# Designing a minibinder against an ASPIC/UnbV domain-containing protein

The target is an ASPIC/UnbV domain-containing protein from Geodia barretti.

Target sequence: MGPVFVWMNGGGENHWVTLVLKGRMGVDGTGSNADAVGARVHLNAGGRTQVQEVRAGSSYLSMDSIALEFGIGTAVMVDEIEVRWPSGRIQVIEDVPADQVVAIEEPGS

Starting binder: QNSGRANFSPVYFENPAVGRMARRAQYLETRAEAERIIREMLREARGMSPRERRQMMTHVRAVRIRIPRRLARAARAAQ

The predicted pose of the binder on its target:
Amino acid sequence: MGPVFVWMNGGGENHWVTLVLKGRMGVDGTGSNADAVGARVHLNAGGRTQVQEVRAGSSYLSMDSIALEFGIGTAVMVDEIEVRWPSGRIQVIEDVPADQVVAIEEPGS
Amino acid sequence: QNSGRANFSPVYFENPAVGRMARRAQYLETRAEAERIIREMLREARGMSPRERRQMMTHVRAVRIRIPRRLARAARAAQ
């Protein structure tokens, strides 16, 4: 199942969000590695907290952007995303609308 | 200060109009701006397929929740 079909099929009664994390190494040569391998994400939506980690080689498409896919049920918005970057930096993002793919870039120093 | 910058960037939408509206909605600072954007989203949705329209309506509903929440946070932070 490819990312495109998940997004299209998940638009009905079950909402979703897909996150693509970009470490600062790919931006200015500092911080976390560009693909954010090792980042840990806590996502709060619909009264539930889900946790996923960016892992190298976890899919057939490891040479492409690594995306974290979250199903969030009937919620139309993610209330909070906490990214624990491999660099040790913690980033909080709030109020993210559902049914989209979003990029989250590690903040600069 | 520049705390109004978006913390995330929408990357992909089947219908580019949904993407444009989603990005514009990220930078709203007032209730009046939010109401204007919602009206534009609803207008754009009229010409969309049922699936695309549902996606746009998800964003409309999210904006309606997000804006009052952000304004309340900003008011508390200014105390």

Every structure here is predicted, and every verdict on binding is computed from the modelled interface rather than measured.

## The binder strand and the helix beside it

Trial 1 makes N7M+S9W in the starting binder, our first template. Binder N7 rests on target I93, and S9 shares a backbone hydrogen bond with target A103. Predicted binding is far weaker, and the variant has no reliable placement on the target. A bulky tryptophan may disturb the backbone pairing, though the methionine could also be responsible.

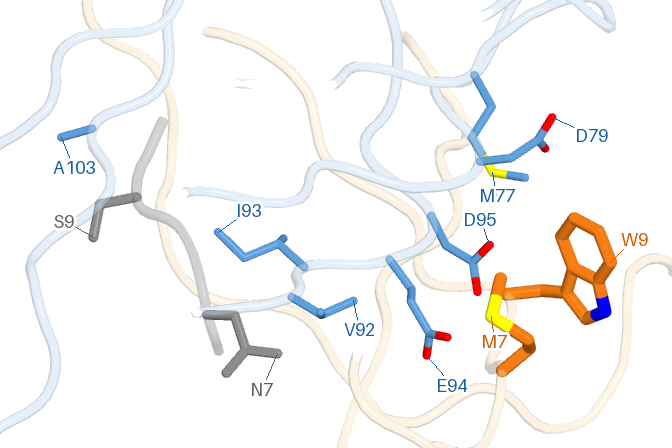
N7M+S9W laid onto the template's pose near target I93 and A103, with old side chains in gray, new ones in orange and target residues in blue. Dashes in these pictures mark polar contacts in a single prediction; the description keeps to bonds found in a majority of the models.

Trial 2 is E14D+R54E+T58S+R73K. Binder T58 sits against target H15, V76, A98 and D99, hydrogen bonding to the last, and R73 forms salt bridges with target E94 and D95. R54 grazes target G11 and G12, while E14 has no stable partner. Computed binding drops sharply, leaving the pose uncertain. Serine lacks threonine's methyl group, so lost packing is one possible cause.

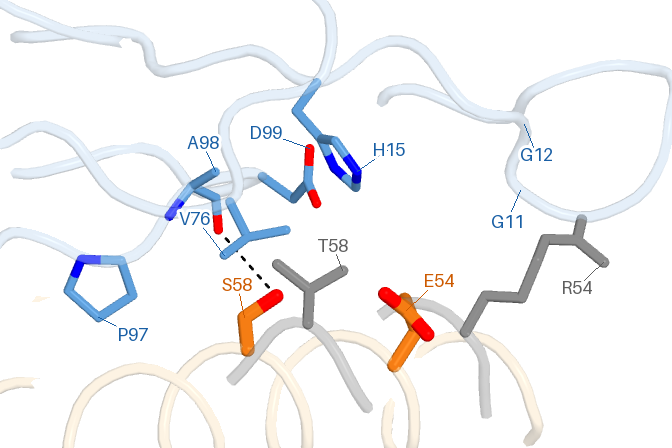
T58S and R54E with target G11, G12, H15, V76, A98 and D99.

Trial 3 pairs M41Q+H59F. Binder M41 makes no lasting contact, and H59 lies against target P97 and Q100. The variant comes out ahead in the prediction and becomes the template. Q41 remains out of contact, F59 keeps target P97, and the pose shifts.

The strand pairing slips by three residues: binder Y12 and E14 now bond to the backbone of target A103 and V101, replacing binder S9 and V11. New backbone bonds join binder P10 to target E105 and binder A6 to target V92, while N7 leaves target I93 and F8 leaves target V102. Phenylalanine suits proline's nonpolar ring and may encourage this longer pairing, but neither mutation is tested alone.

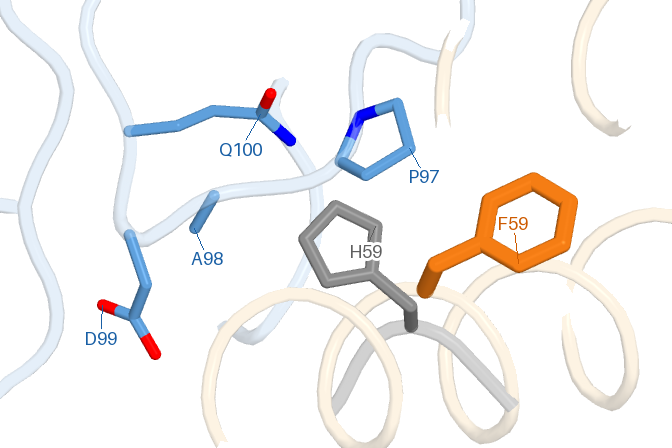
H59F beside target P97, A98, D99 and Q100.

Trial 4 introduces V11A+E14D+R51Q. Binder V11 now covers target I93, E14 both packs against and hydrogen bonds to target V101, and R51 brushes target W16. Predicted affinity is much lower, with no dependable pose. Alanine and aspartate are both shorter and less suited to strands than the residues they replace, which could loosen the pairing.

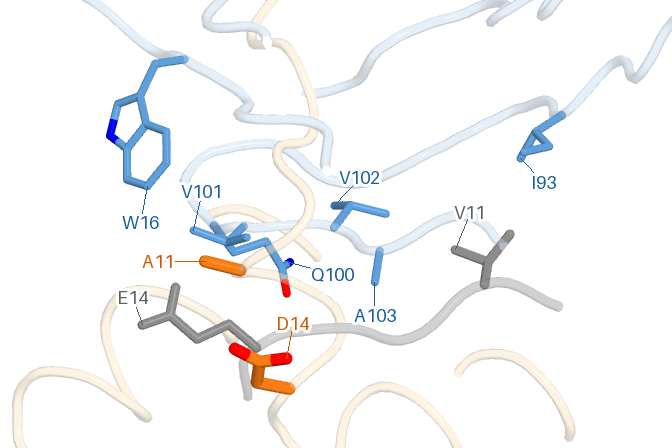
V11A and E14D on the template's pose, near target I93 and V101.

In trial 5, the mutations are F13Y+E14S+R73L. Binder F13 nestles among target V96, P97, Q100 and V102, E14 holds target V101, and R73 only skims target D95. The variant falls far behind in the prediction and finds no clear binding mode. Tyrosine's hydroxyl may fit poorly in that largely nonpolar patch, or serine may give up useful packing.

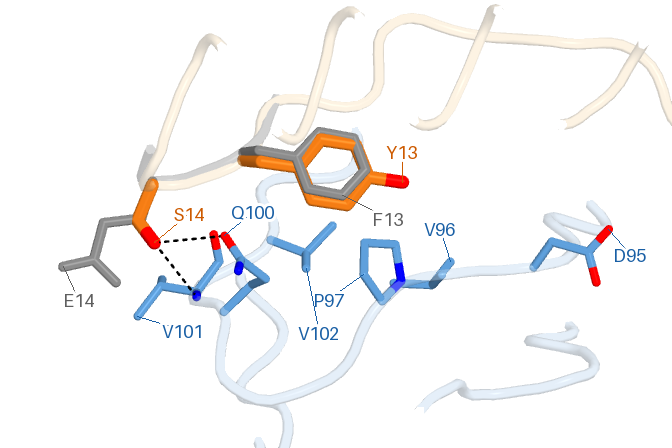
F13Y and E14S with target V96, P97, Q100, V101 and V102.

## The long helix and the ends of the strand

Trial 6 changes the binder's long C-terminal helix with M57L+F59L+R61S+R66K. F59 touches target P97, R61 lies on target V76, R66 forms a salt bridge with target D95, and M57 has no regular contact. This is predicted to impair binding severely, and no trustworthy pose emerges. Lysine keeps the charge, but losing an aromatic ring and two arginine side chains plausibly weakens the helix's grip.

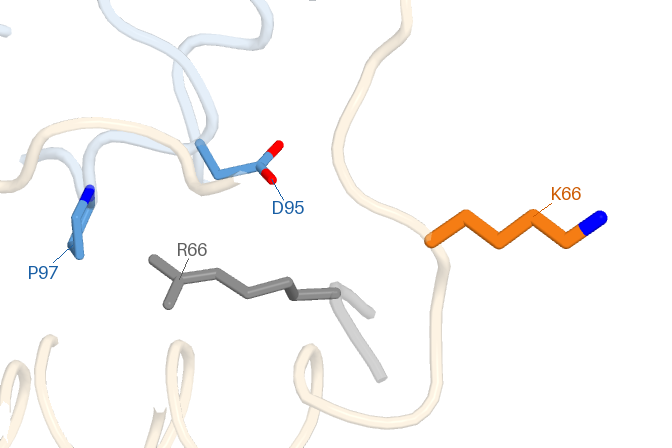
R66K on the template's pose, beside target D95 and P97.

Trial 7 tests V11H+T58H+R73Y. Binder V11 contacts target I93, T58 fits against target V76, A98 and D99, and R73 lightly touches target D95. Computed binding goes down steeply, with the placement unresolved. Histidine is larger than either branched residue it replaces, so crowding at either site is a reasonable guess.

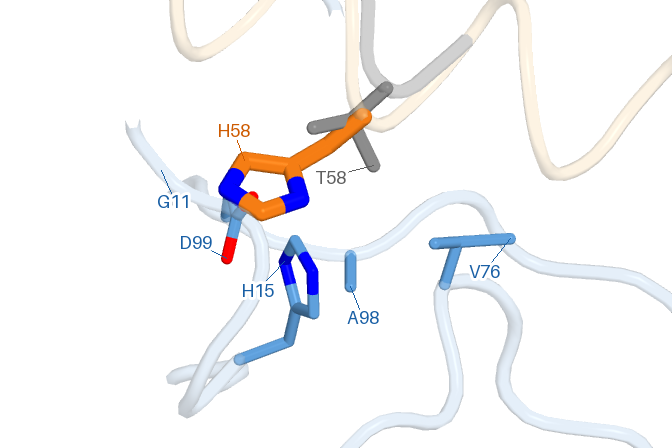
T58H on the template's pose, among target H15, V76, A98 and D99.

Trial 8 is P10N+E33G. Binder P10 packs against target E105 and bonds to its backbone, whereas E33 has no steady contact. Predicted binding is about the same, so the template stays. N10 keeps both interactions, suggesting that they do not require proline. Binder V18 gains target P97 while A6 loses its bond to target V92, changes that may offset each other.

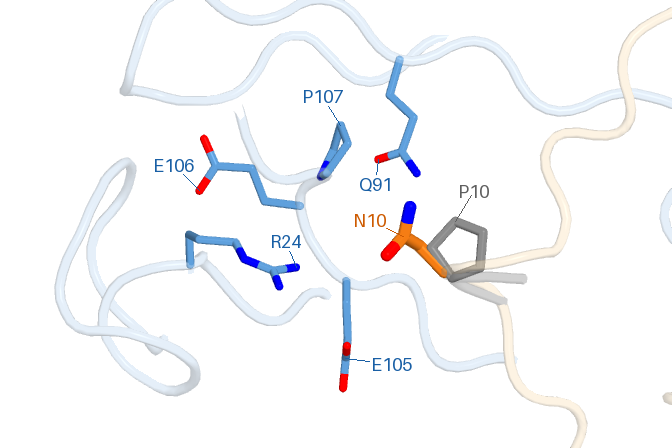
P10N near target Q91, E105 and P107.

Trial 9 combines Y12N+Q55Y+R61T+R66N. Binder Y12 pairs with target A103 and hydrogen bonds to target E105; Q55 touches target Q100 and bonds to the backbone of target D99. The arginines meet target V76 and D95. Predicted affinity falls a long way, and the complex is poorly defined. Losing the salt bridge to target D95 may matter, but four contacting residues change at once.

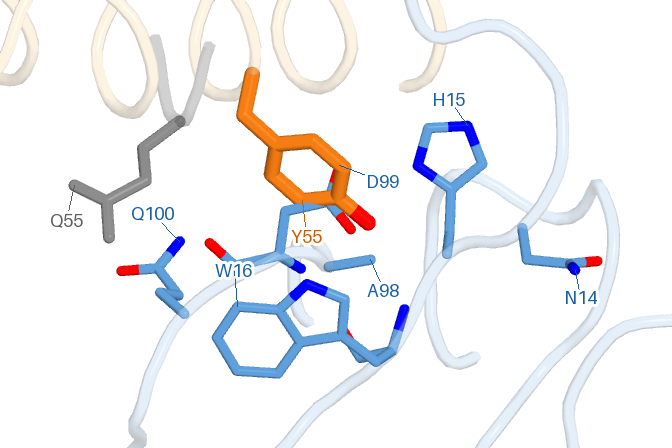
Q55Y on the template's pose, near target W16, D99 and Q100.

## Along the target's strand edge

Trial 10 makes Y12D+P50L+R53I. Of these binder residues, only Y12 consistently touches the target, at A103 and E105. The prediction puts this variant far behind, without a credible pose. Aspartate is a poor strand former and would bring negative charge close to target E105, although the two helix mutations could act indirectly.

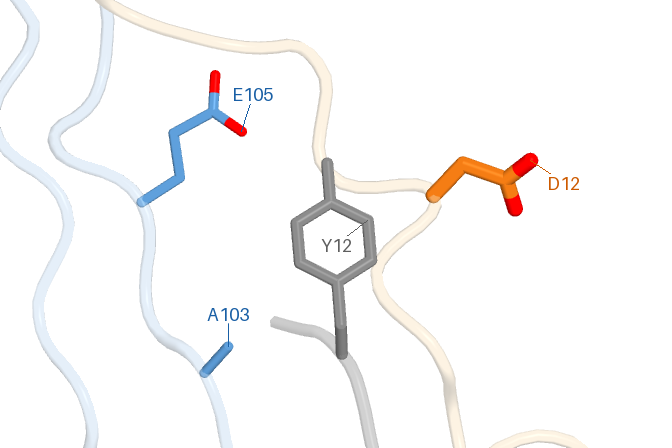
Y12D on the template's pose, beside target A103 and E105.

Trial 11 brings in F8I+F13R+I65M. Binder F8 lies on target I93, F13 occupies the patch around target P97 and V102, and I65 grazes target V76 and M77. Modelled binding is much weaker, and the binder has no settled position. Burying arginine's charge in a mostly nonpolar site is a likely cost, though it is not isolated here.

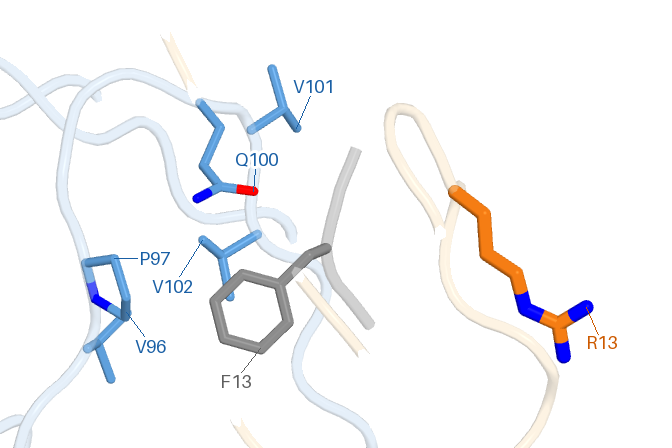
F13R on the template's pose, among target V96, P97, Q100 and V102.

Trial 12 is F8L+N15L+R69I. Binder F8 covers target I93, N15 brushes target Q100, and R69 forms a salt bridge with target D79. Computed binding goes far down, and no pose can be trusted. Leucine offers less surface than phenylalanine, and isoleucine cannot pair with an acid; either loss might contribute.

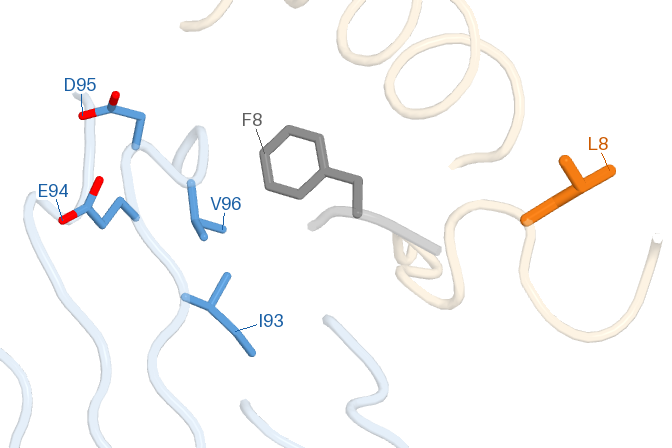
F8L on the template's pose, near target I93 and V96.

Trial 13 tries F13Y+E14K, changing the binder ring that meets target P97 and V102 and its neighbour on target V101. The pair is predicted to impair binding greatly, leaving no convincing pose. As in trial 5, tyrosine arrives with a mutation at position 14, so the effect of its hydroxyl cannot be separated, here from a charge reversal.

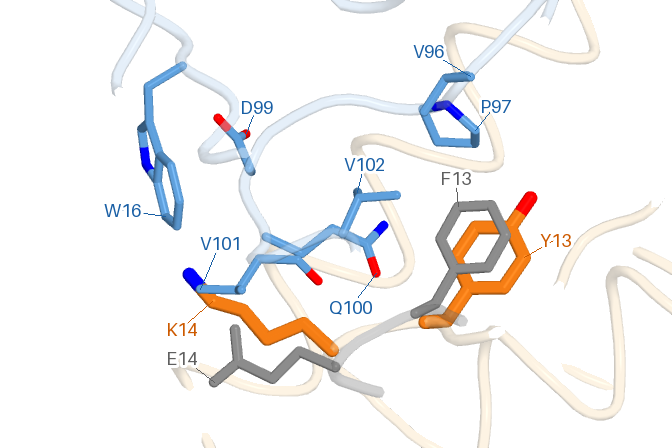
F13Y+E14K on the template's pose, with target P97, Q100, V101 and V102.

Trial 14 makes A6L+E14Q, at binder residues that share backbone bonds with target V92 and V101, respectively. Predicted affinity is far lower and the placement unclear. Glutamine could in principle preserve E14's contacts, so those do not explain the result. The glutamate's charge may matter, or leucine may be too large at position 6.

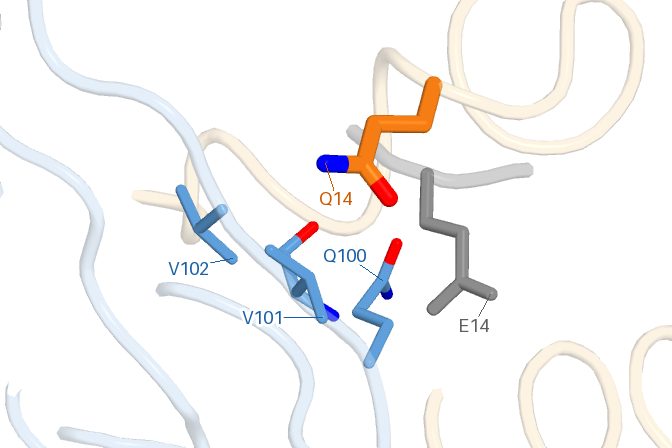
E14Q on the template's pose, beside target Q100, V101 and V102.

## Around target E105, D99 and D95

Trial 15 combines S3P+P10N+A32E+R70D. Binder P10 pairs with target E105, R70 just reaches target D95, and S3 and A32 have no persistent contacts. Predicted binding is stronger, and this becomes the template. N10 retains the hold on target E105, while P3, E32 and D70 make no steady contact.

Elsewhere, binder N15 gains a hydrogen bond from its backbone to target Q100, V18 settles on target P97, and R69 forms a salt bridge with target D95. The bond from binder A6 to target V92 disappears. Since P10N brings no net gain alongside E33G in trial 8, the other mutations probably contribute, perhaps by adjusting how the binder sits.

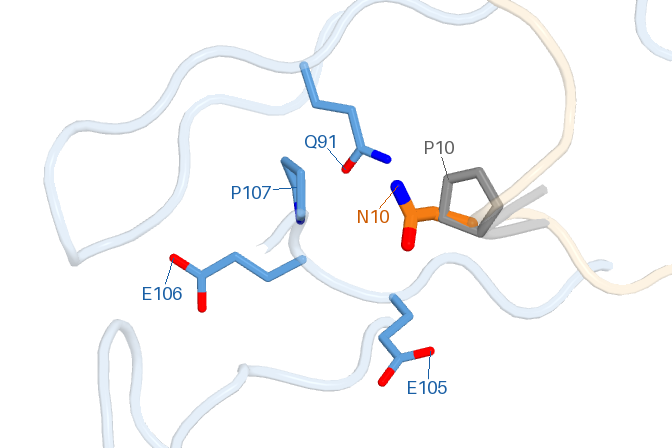
P10N with target Q91, E105, E106 and P107.

Trial 16 is Y12T+L42R+R46E. Binder Y12 bonds to the backbone of target A103 and to target E105; L42 and R46 have no stable target partners. Computed binding goes up, and all three mutations join the template. T12 keeps the backbone pairing but gives up the bond to target E105, and R42 and E46 stay out of contact. The contacts do not account for the gain, though threonine's preference for strands may steady the pairing.

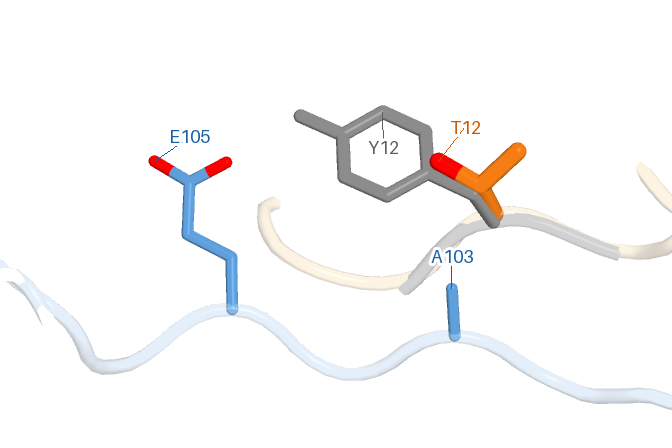
Y12T beside target A103 and E105.

Trial 17 introduces F13K+T58I. Binder F13 lies against target P97, Q100 and V102, and T58 touches target V76, A98 and D99, hydrogen bonding to the aspartate. Predicted affinity is much lower, with no well-defined pose. Lysine replaces a ring with a charge, and isoleucine removes a hydroxyl, so either site could be at fault.

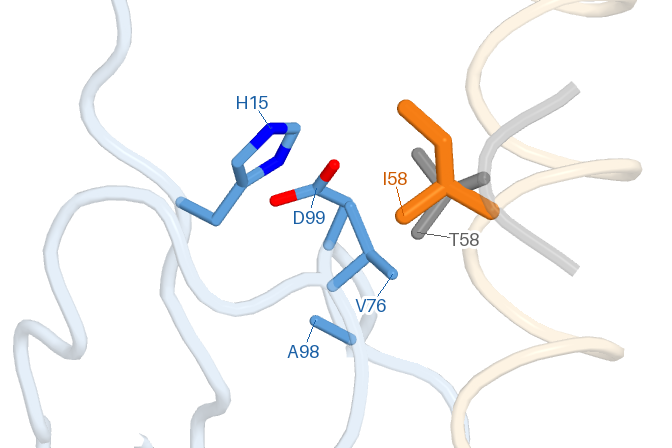
T58I on the template's pose, among target H15, V76, A98 and D99.

Trial 18 tests Y27R+I65L+R66I. Binder Y27 has no steady contact, I65 skims target V76, and R66 lies along target M77 while forming a salt bridge with target D95. The variant comes out far behind in the prediction, although it keeps a pose. R27 stays out of contact, L65 grazes target V76 and M77, and I66 still packs against target M77 and D95, without the salt bridge. Binder N7, N15 and V18 also lose interactions with target E94, Q100 and P97, respectively. The missing charge pair is the most direct explanation, but it remains an inference.

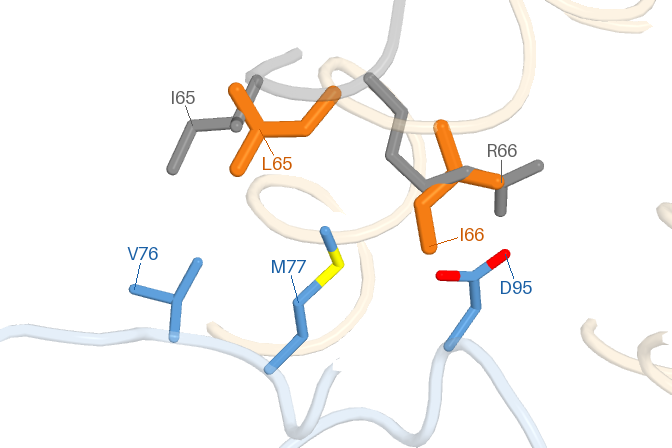
R66I and I65L with target V76, M77 and D95.

## The interface as a whole

The best design is the template from trial 16, with far stronger predicted binding than the start. It carries S3P+P10N+Y12T+A32E+M41Q+L42R+R46E+H59F+R70D.

Final binder: QNPGRANFSNVTFENPAVGRMARRAQYLETREEAERIIREQRREAEGMSPRERRQMMTFVRAVRIRIPRDLARAARAAQ

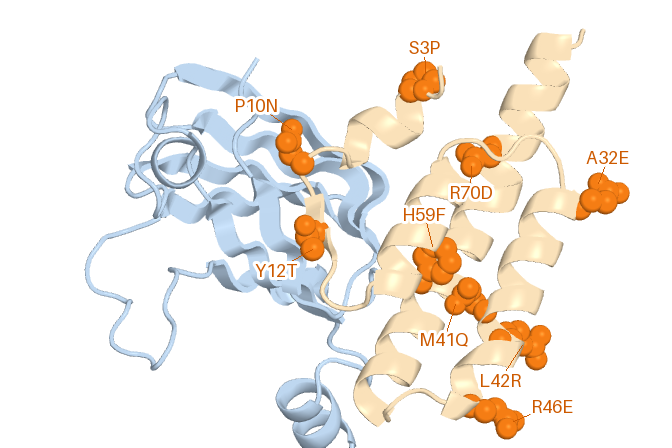
The final complex, with the target in pale blue, the binder in pale orange and side chains that differ from the start as orange spheres.

The predictions favor a binder that pairs along the target's strand, with the backbones of binder positions 10, 12 and 14 meeting target E105, A103 and V101. Proline or asparagine serves at 10, strand-friendly threonine or tyrosine at 12, and glutamate at 14. Nonpolar side chains flank this pairing: binder F8 and V11 on target I93, F13 on target P97 and V102, and V18 and F59 on target P97.

On the long helix, they favor a small, hydrogen-bonding threonine at 58 against target D99, and arginines that reach the target's acids: binder R61 to target E13, and binder R66 and R69 to target D95.

They argue against putting charge at binder position 13, using aspartate or asparagine at 12, or replacing F8, V11, E14, T58 or those three arginines. Each of these warnings comes from mutations made in combination, so the predictions support the overall pattern more firmly than any single substitution.